The starting design is a 121-residue nanobody (VHH) modelled against a YbaB/EbfC family nucleoid-associated protein from Amycolatopsis. Every structure and change in binding here is predicted, not measured.

Target: MNYQDELYHLAREIDAAATAVAQTAQQIEHQPLQVPLPGDLGSITVSGAGELTAVTLDGTVLHQYSADALSRTLLRAIQDAETQAERRRVDTIAAAVTETGLA

Starting design: QVQLVESGGGLVQAGDSLRLSCAASGLPSNYFSMGWFRQAPGREREFVASIVRVNGSTYGTDSVKGRFAISRDNAKNTMYLQMNSLKPEDTAVYYCAARQRTSSGELETYWGQGTQVTVSS

Folding the sequences together gives this model.
């Protein structure tokens, strides 16, 4: 068996597996994450990368919040959504690597 | 224990087709790849074709491109090699191979016992 030929075809197979992981990573970054706000206040939406893309507020309950309370609530929810997106990304990539049979 | 069993070999004439099968048992569901190698008398074993499990990518050596096609049926845990337009130069023992990561982290290759393909002119 030609050692260089063996290394060549193995390297192509490994590259295919790495491409599959990269595709999974790209897909999860484009999958939005919607996080509900407390008190039926509404929701926030972040991209799979954790970028804020939407804030939806229910005007019928909004009067129950002072400006300071609303601000603190939103900030906390945005930080939580960013953390959730990062955890989902990390876990998804780790599972994809395991699925290749290389790790 | 991993077992790979080839079938479908035989004696055919140039221009004929054959389909080889490789039935796998004991192979973990997360194996890396499967493939075919061949060895003609007096020659070194050479790569023929392979398929990567996770995304189905296939590879084949230049001398068989356009004539041989590798495929996999995951439900049957079976790999196939469709060999068309056979030539006397394709005469060899064909071996099924599977590659998986061991507990020590190295990729290990498992081999079948081979099936004879003979192509007469």
């Amino acid at each position: 068996m030609n050692y260089q030929d063996e290394l060549y075809h193995l390297a192509r197979e490994i590259d295919a597996a790495a491409t599959a992981v990269a595709q999974t990573a790209q897909q999860i970054e484009h999958q939005p994450l919607q996080v509900p706000l407390p008190g039926d206040l509404g929701s926030i939406t972040v991209s799979g990368a954790g970028e804020l893309t939407a804030v939806t507020l229910d005007g019928t309950v909004l009067h129950q919040y002072s400006a300071d309370a609303l601000s603190r609530t939103l900030l906390r929810a945005i930080q939580d959504a960013e953390t959730q997106a990062e955890r989902r990304r990390v876990d998804t990539i780790a599972a994809a690597v395991t699925e290749t049979g290389l790790a | 224990q991993v077992q790979l069993v080839e079938s479908g070999g035989g004696l055919v004439q140039a221009g004929d087709s054959l389909r080889l099968s490789c039935a796998a048992s004991g192979l973990p569901s997360n194996y890396f790849s499967m493939g075919w190698f061949r060895q003609a008398p007096g020659r070194e074993r050479e790569f023929v074709a392979s398929i990567v499990r996770v995304n189905g990518s296939t590879y084949g050596t230049d001398s068989v491109k356009g004539r041989f096609a590798i495929s996999r049926d995951n439900a049957k845990n079976t790999m196939y090699l469709q060999m068309n337009s056979l030539k006397p130069e394709d005469t060899a023992v064909y071996y099924c191979a599977a590659r998986q990561r061991t507990s020590s982290g190295e990729l290990e290759t498992y081999w079948g016992q081979g099936t004879q393909v003979t192509v007469s002119s």

Numbering is sequential along each chain, with no antibody scheme. The binder sits across the target's N-terminal helix and C-terminal end. Its Phe32, Ser33, Ser50 and Val52 surround target Glu13, and its Arg53 and Arg99 form salt bridges with target Glu99 and Glu6, respectively. Its CDR3 covers target Leu10 and Leu102, while its framework meets target Met1 and His9.

Judge the F32L, V54I and T109Y variant: does binding to the target drop?

Prediction: Yes, it drops steeply. At the start, binder Phe32 lies against target Glu13, Ile14 and Leu102, binder Val54 meets target Glu99 and Thr100, and binder Thr109 has no steady partner. The variant cannot be placed reliably, so contacts do not explain the loss. The start remains the working design.

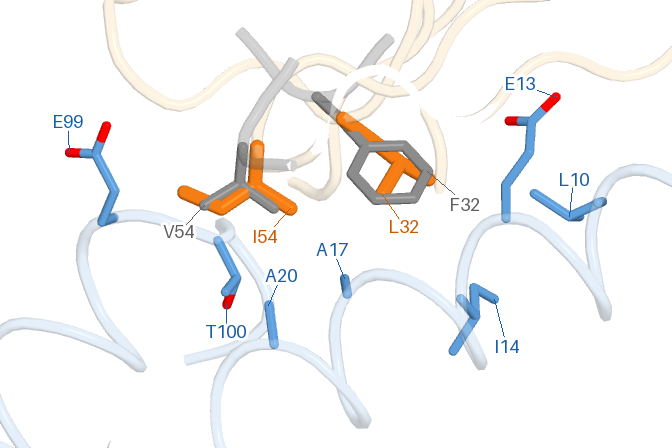
F32L and V54I near target Glu13, Ile14, Glu99 and Thr100, with old side chains gray, new ones orange and target residues blue. Here and below, any dashes link polar atoms that lie close in one sampled model; some don't hold up in repeat predictions, and the text doesn't count them.

Does combining F32L, R99H and T109Y hurt or help binding?

Prediction: It helps. In CDR3, His99 gives up the salt bridge to target Glu6 and hydrogen-bonds to target Glu13, while Tyr109 reaches target Met1. In CDR1, Leu32 trades target Ile14 for Gly101. Two replacements are shared with the previous round, so the difference points to adding His99, keeping Val54, or both. This becomes the working design.

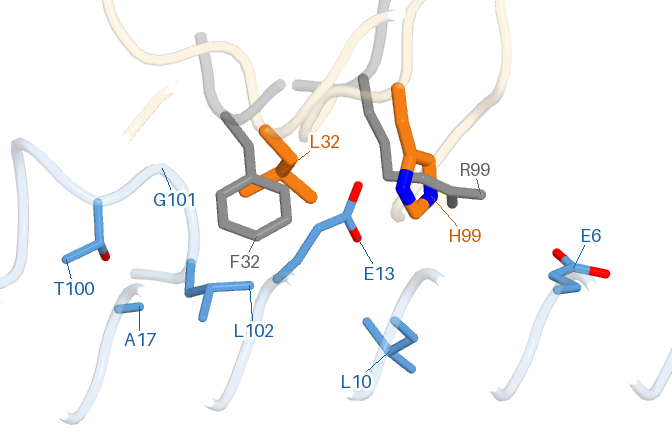
F32L and R99H near target Glu6, Leu10, Glu13 and Leu102.

Could N30F, L32D and N55R give the binder a tighter hold?

Prediction: No, a far looser hold, with no dependable pose. Phenylalanine cannot supply binder Asn30's side-chain hydrogen bonding, and binder Asp32 would put a negative charge beside target Glu13. Either could contribute, and the working design stays.

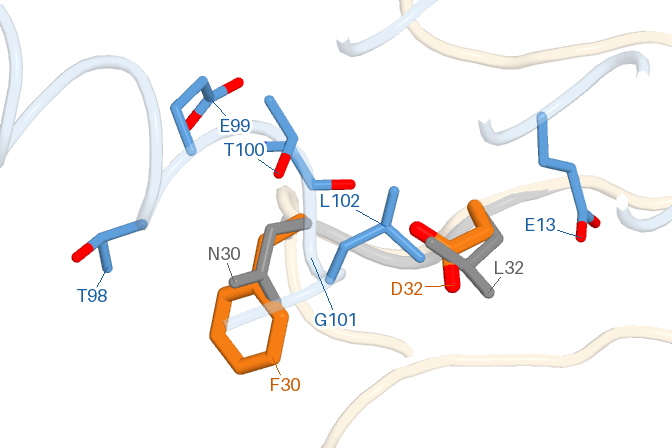
N30F and L32D laid onto the earlier pose, near target Glu13, Thr98 and Leu102.

Is binding gained or reduced with N55S, Y59L and Y109F?

Prediction: Greatly reduced. Binder Asn55, Tyr59 and Tyr109 rest on target Ala16, Tyr8 and Met1, respectively. Smaller side chains may cover these less well, but the variant's placement is too uncertain to tell. None is kept.

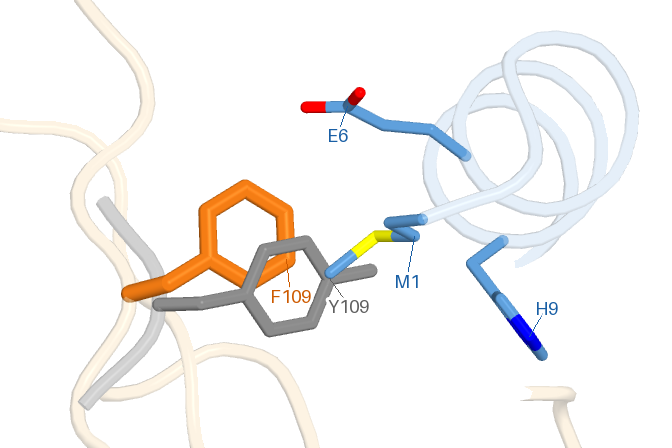
Y109F laid onto the earlier pose, near target Met1, Glu6 and His9.

Which word fits binding with N30R, V52I and V54I: stronger or weaker?

Prediction: Stronger. Binder Arg30 keeps Asn30's hydrogen bond to the backbone of target Thr98 and adds a salt bridge to target Glu99. In CDR2, Ile52 adds target Ala16 to its contacts, and Ile54 extends from target Ala16 to Ala20 and Thr100. Matching charges and fuller coverage of the small alanines plausibly both help. All three are carried forward. The working design now holds every replacement from the first round, a sign of how much context matters.

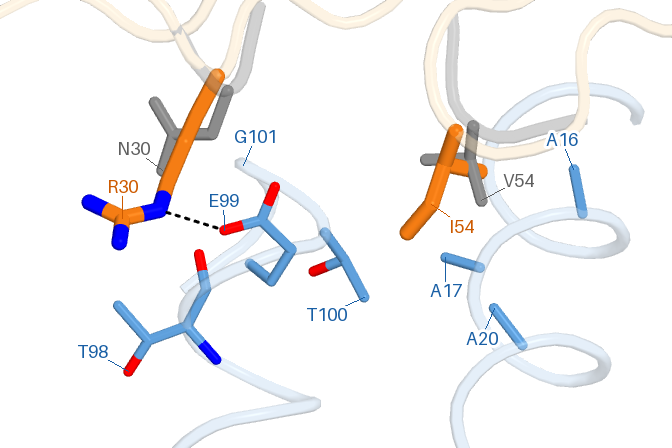
N30R and V54I near target Ala16, Ala20, Thr98 and Glu99.

Judge the R30E, I52V and Y59N variant: does binding drop?

Prediction: Yes, sharply, and no trustworthy pose emerges. Binder Glu30 would face target Glu99 with a like charge, and the smaller Val52 and Asn59 probably cover less of the helix around target Arg12. The working design is unchanged.

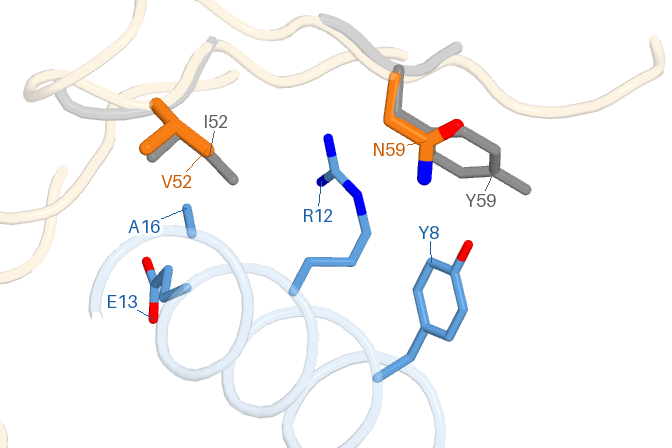
I52V and Y59N laid onto the earlier pose, near target Tyr8, Arg12 and Ala16.

Do S33A and L107D hurt or help binding?

Prediction: They hurt badly. Binder Ala33 still touches target Glu13 but lacks the hydroxyl that hydrogen-bonds to it. Binder Asp107 loses leucine's light contact with target Leu10. The missing bond and a charge near a nonpolar patch are both plausible causes. Neither replacement is kept.

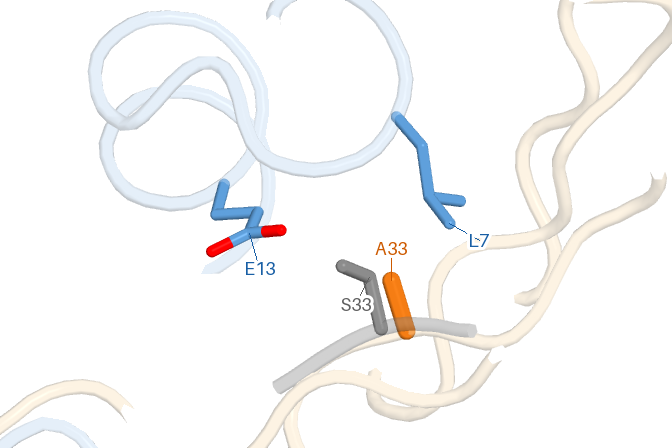
S33A near target Leu7 and Glu13.

Could R30G and H99R tighten the binder's hold?

Prediction: No, the hold is much looser. Binder Arg99 forms salt bridges with target Glu6 and Glu13, but binder Gly30 loses the bonds to target Thr98 and Glu99 and only grazes the chain nearby. The new salt bridges apparently cannot make up for what Arg30 and His99 provide, and those two stay.

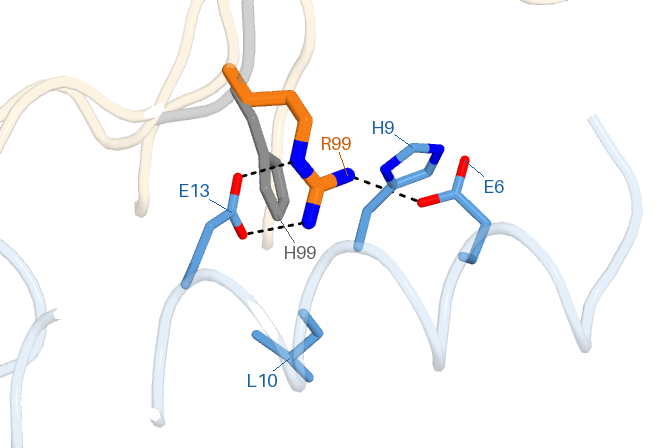
H99R near target Glu6, His9, Leu10 and Glu13.

Is binding gained or reduced with L32V, R53Q and S57V?

Prediction: Heavily reduced, with no reliable placement. Binder Arg53 hydrogen-bonds to the backbone of target Glu99 and Thr100 and pairs with Glu99's charge. Neutral glutamine cannot make that salt bridge, and the shorter binder Val32 may not reach target Leu102. The variant is set aside.

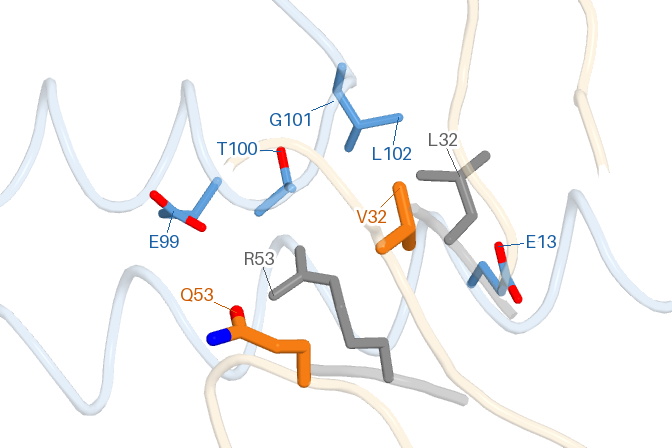
L32V and R53Q near target Glu13, Glu99, Thr100 and Leu102.

With L32K, I54E and Y109S, is binding stronger or weaker?

Prediction: Far weaker. With no credible pose, the reasons are inferred: binder Lys32 and Glu54 bring charges to nonpolar contacts at target Leu102, Ala16 and Ala20, and binder Ser109 has no ring to lay on target Met1. The working design stands.

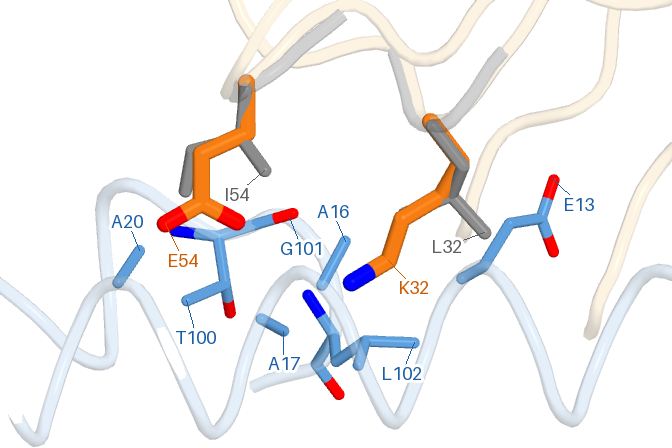
I54E and L32K laid onto the earlier pose, near target Glu13, Ala16, Ala20 and Leu102.

Judge the L32Q and L107E variant: does binding drop?

Prediction: Yes, it drops. Binder Gln32 gains hydrogen bonds to the backbone of target Thr100 and Gly101, but binder Glu107 finds no steady partner, and binder Ile54 shifts from target Ala20 and Thr100 toward Glu99. The new bonds may not repay the cost of taking polar groups out of water. Both leucines stay.

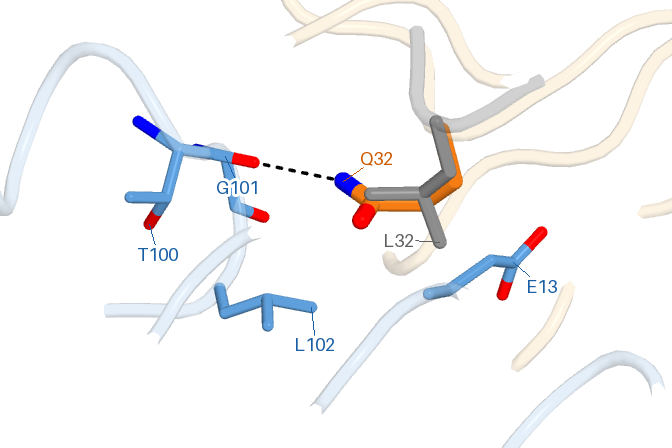
L32Q near target Glu13, Thr100, Gly101 and Leu102.

Do S50T and L107F hurt or help binding?

Prediction: They help. Where binder Leu107 only brushes target Leu10, Phe107 lies against both Leu10 and Leu102, spanning the target's helix and tail. Binder Thr50 loses serine's hydrogen bond to target Arg12, while binder Tyr59 gains one to target His9. The larger nonpolar ring is a likely contributor, though the replacements are not tested apart. Both enter the working design.

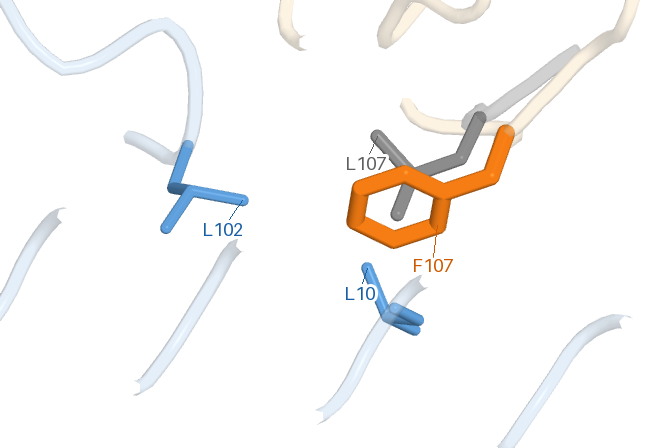
L107F near target Leu10 and Leu102.

Could R53N, Y59F and R101V give a tighter hold?

Prediction: No, a much looser one, and the pose is unresolved. Binder Asn53 lacks the charge that pairs with target Glu99, binder Phe59 has no hydroxyl to offer target His9, and binder Val101 may fall short of target Leu102. Any of these could matter, and none is adopted.

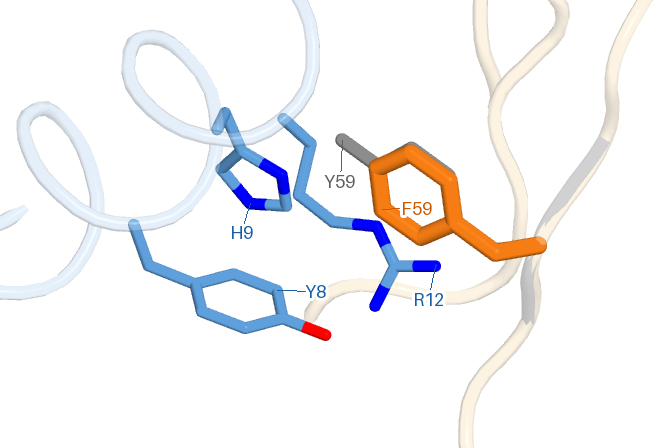
Y59F laid onto the earlier pose, near target Tyr8, His9 and Arg12.

Is binding gained or reduced with R30V, N55S and R101Q?

Prediction: Greatly reduced. Valine cannot reproduce binder Arg30's salt bridge to target Glu99, and glutamine may alter binder Arg101's contact with target Leu102. Binder Asn55 only skims target Ala16. Without a dependable pose the cause stays open, and the working design is retained.

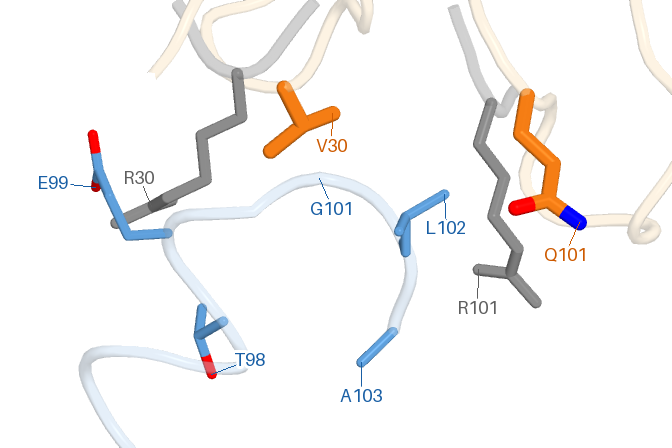
R30V and R101Q laid onto the earlier pose, near target Thr98, Glu99 and Leu102.

Pick the word for binding with N55H, Y59A and Y109L: stronger or weaker?

Prediction: Much weaker. Binder His55 spreads over target Ala16, Thr19 and Ala20, and binder Leu109 still meets target Met1. Binder Ala59, however, keeps only target Arg12, losing Tyr8 and the hydrogen bond to His9. Removing that tyrosine plausibly outweighs the added contacts. The variant is dropped.

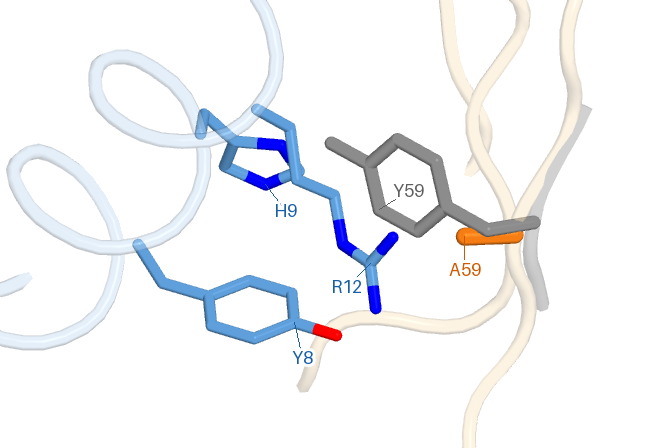
Y59A near target Tyr8, His9 and Arg12.

Judge the S33T, F107I and Y109S variant: does binding drop?

Prediction: Yes, steeply, with no convincing pose. Threonine's extra methyl may disturb binder Ser33's bond to target Glu13, and the other replacements remove the rings that meet target Leu10, Leu102 and Met1. The working design stays.

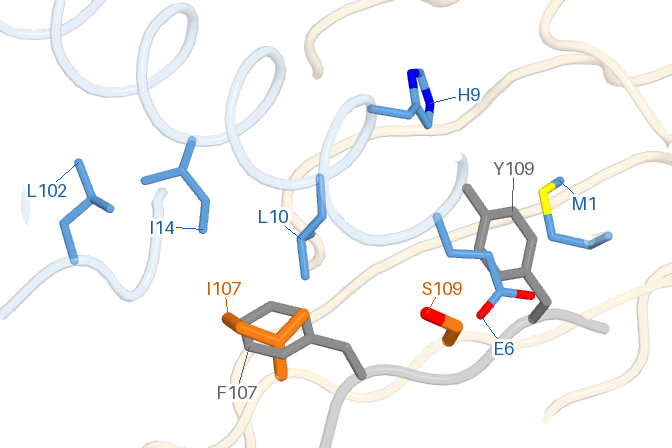
F107I and Y109S near target Met1, Leu10 and Leu102.

The best design overall carries N30R, F32L, S50T, V52I, V54I, R99H, L107F and T109Y. It is predicted to bind far better than the start, with moderate confidence in its modelled interface.

Final design: QVQLVESGGGLVQAGDSLRLSCAASGLPSRYLSMGWFRQAPGREREFVATIIRINGSTYGTDSVKGRFAISRDNAKNTMYLQMNSLKPEDTAVYYCAAHQRTSSGEFEYYWGQGTQVTVSS

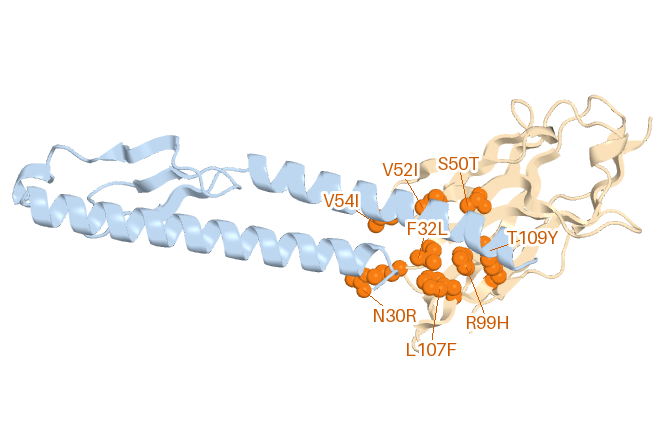
The whole final complex, with the target pale blue, the binder pale orange and side chains that differ from the start as orange spheres.

What does this target want from a binder?

The predictions favor holding its N-terminal helix and C-terminal end together. On the helix, they favor hydrogen-bonding side chains, binder Ser33 and His99, at target Glu13, and a hydroxyl-bearing ring, binder Tyr59, at target Tyr8, His9 and Arg12. At the other end, they favor long, positive side chains, binder Arg30 and Arg53, that reach target Glu99 and the nearby backbone.

Nonpolar packing completes the fit: binder Leu32 against target Leu102, binder Ile52 and Ile54 over the helix's alanines, binder Phe107 across target Leu10 and Leu102, and binder Tyr109 on target Met1.

The predictions disfavor variants that put charges at binder positions 32, 54 or 107, remove the arginines at 30 or 53, or trim Ser33 or Tyr59, even when contacts appear elsewhere. Because every round changes several residues, these preferences are inferred from combinations and remain unproven for any single position.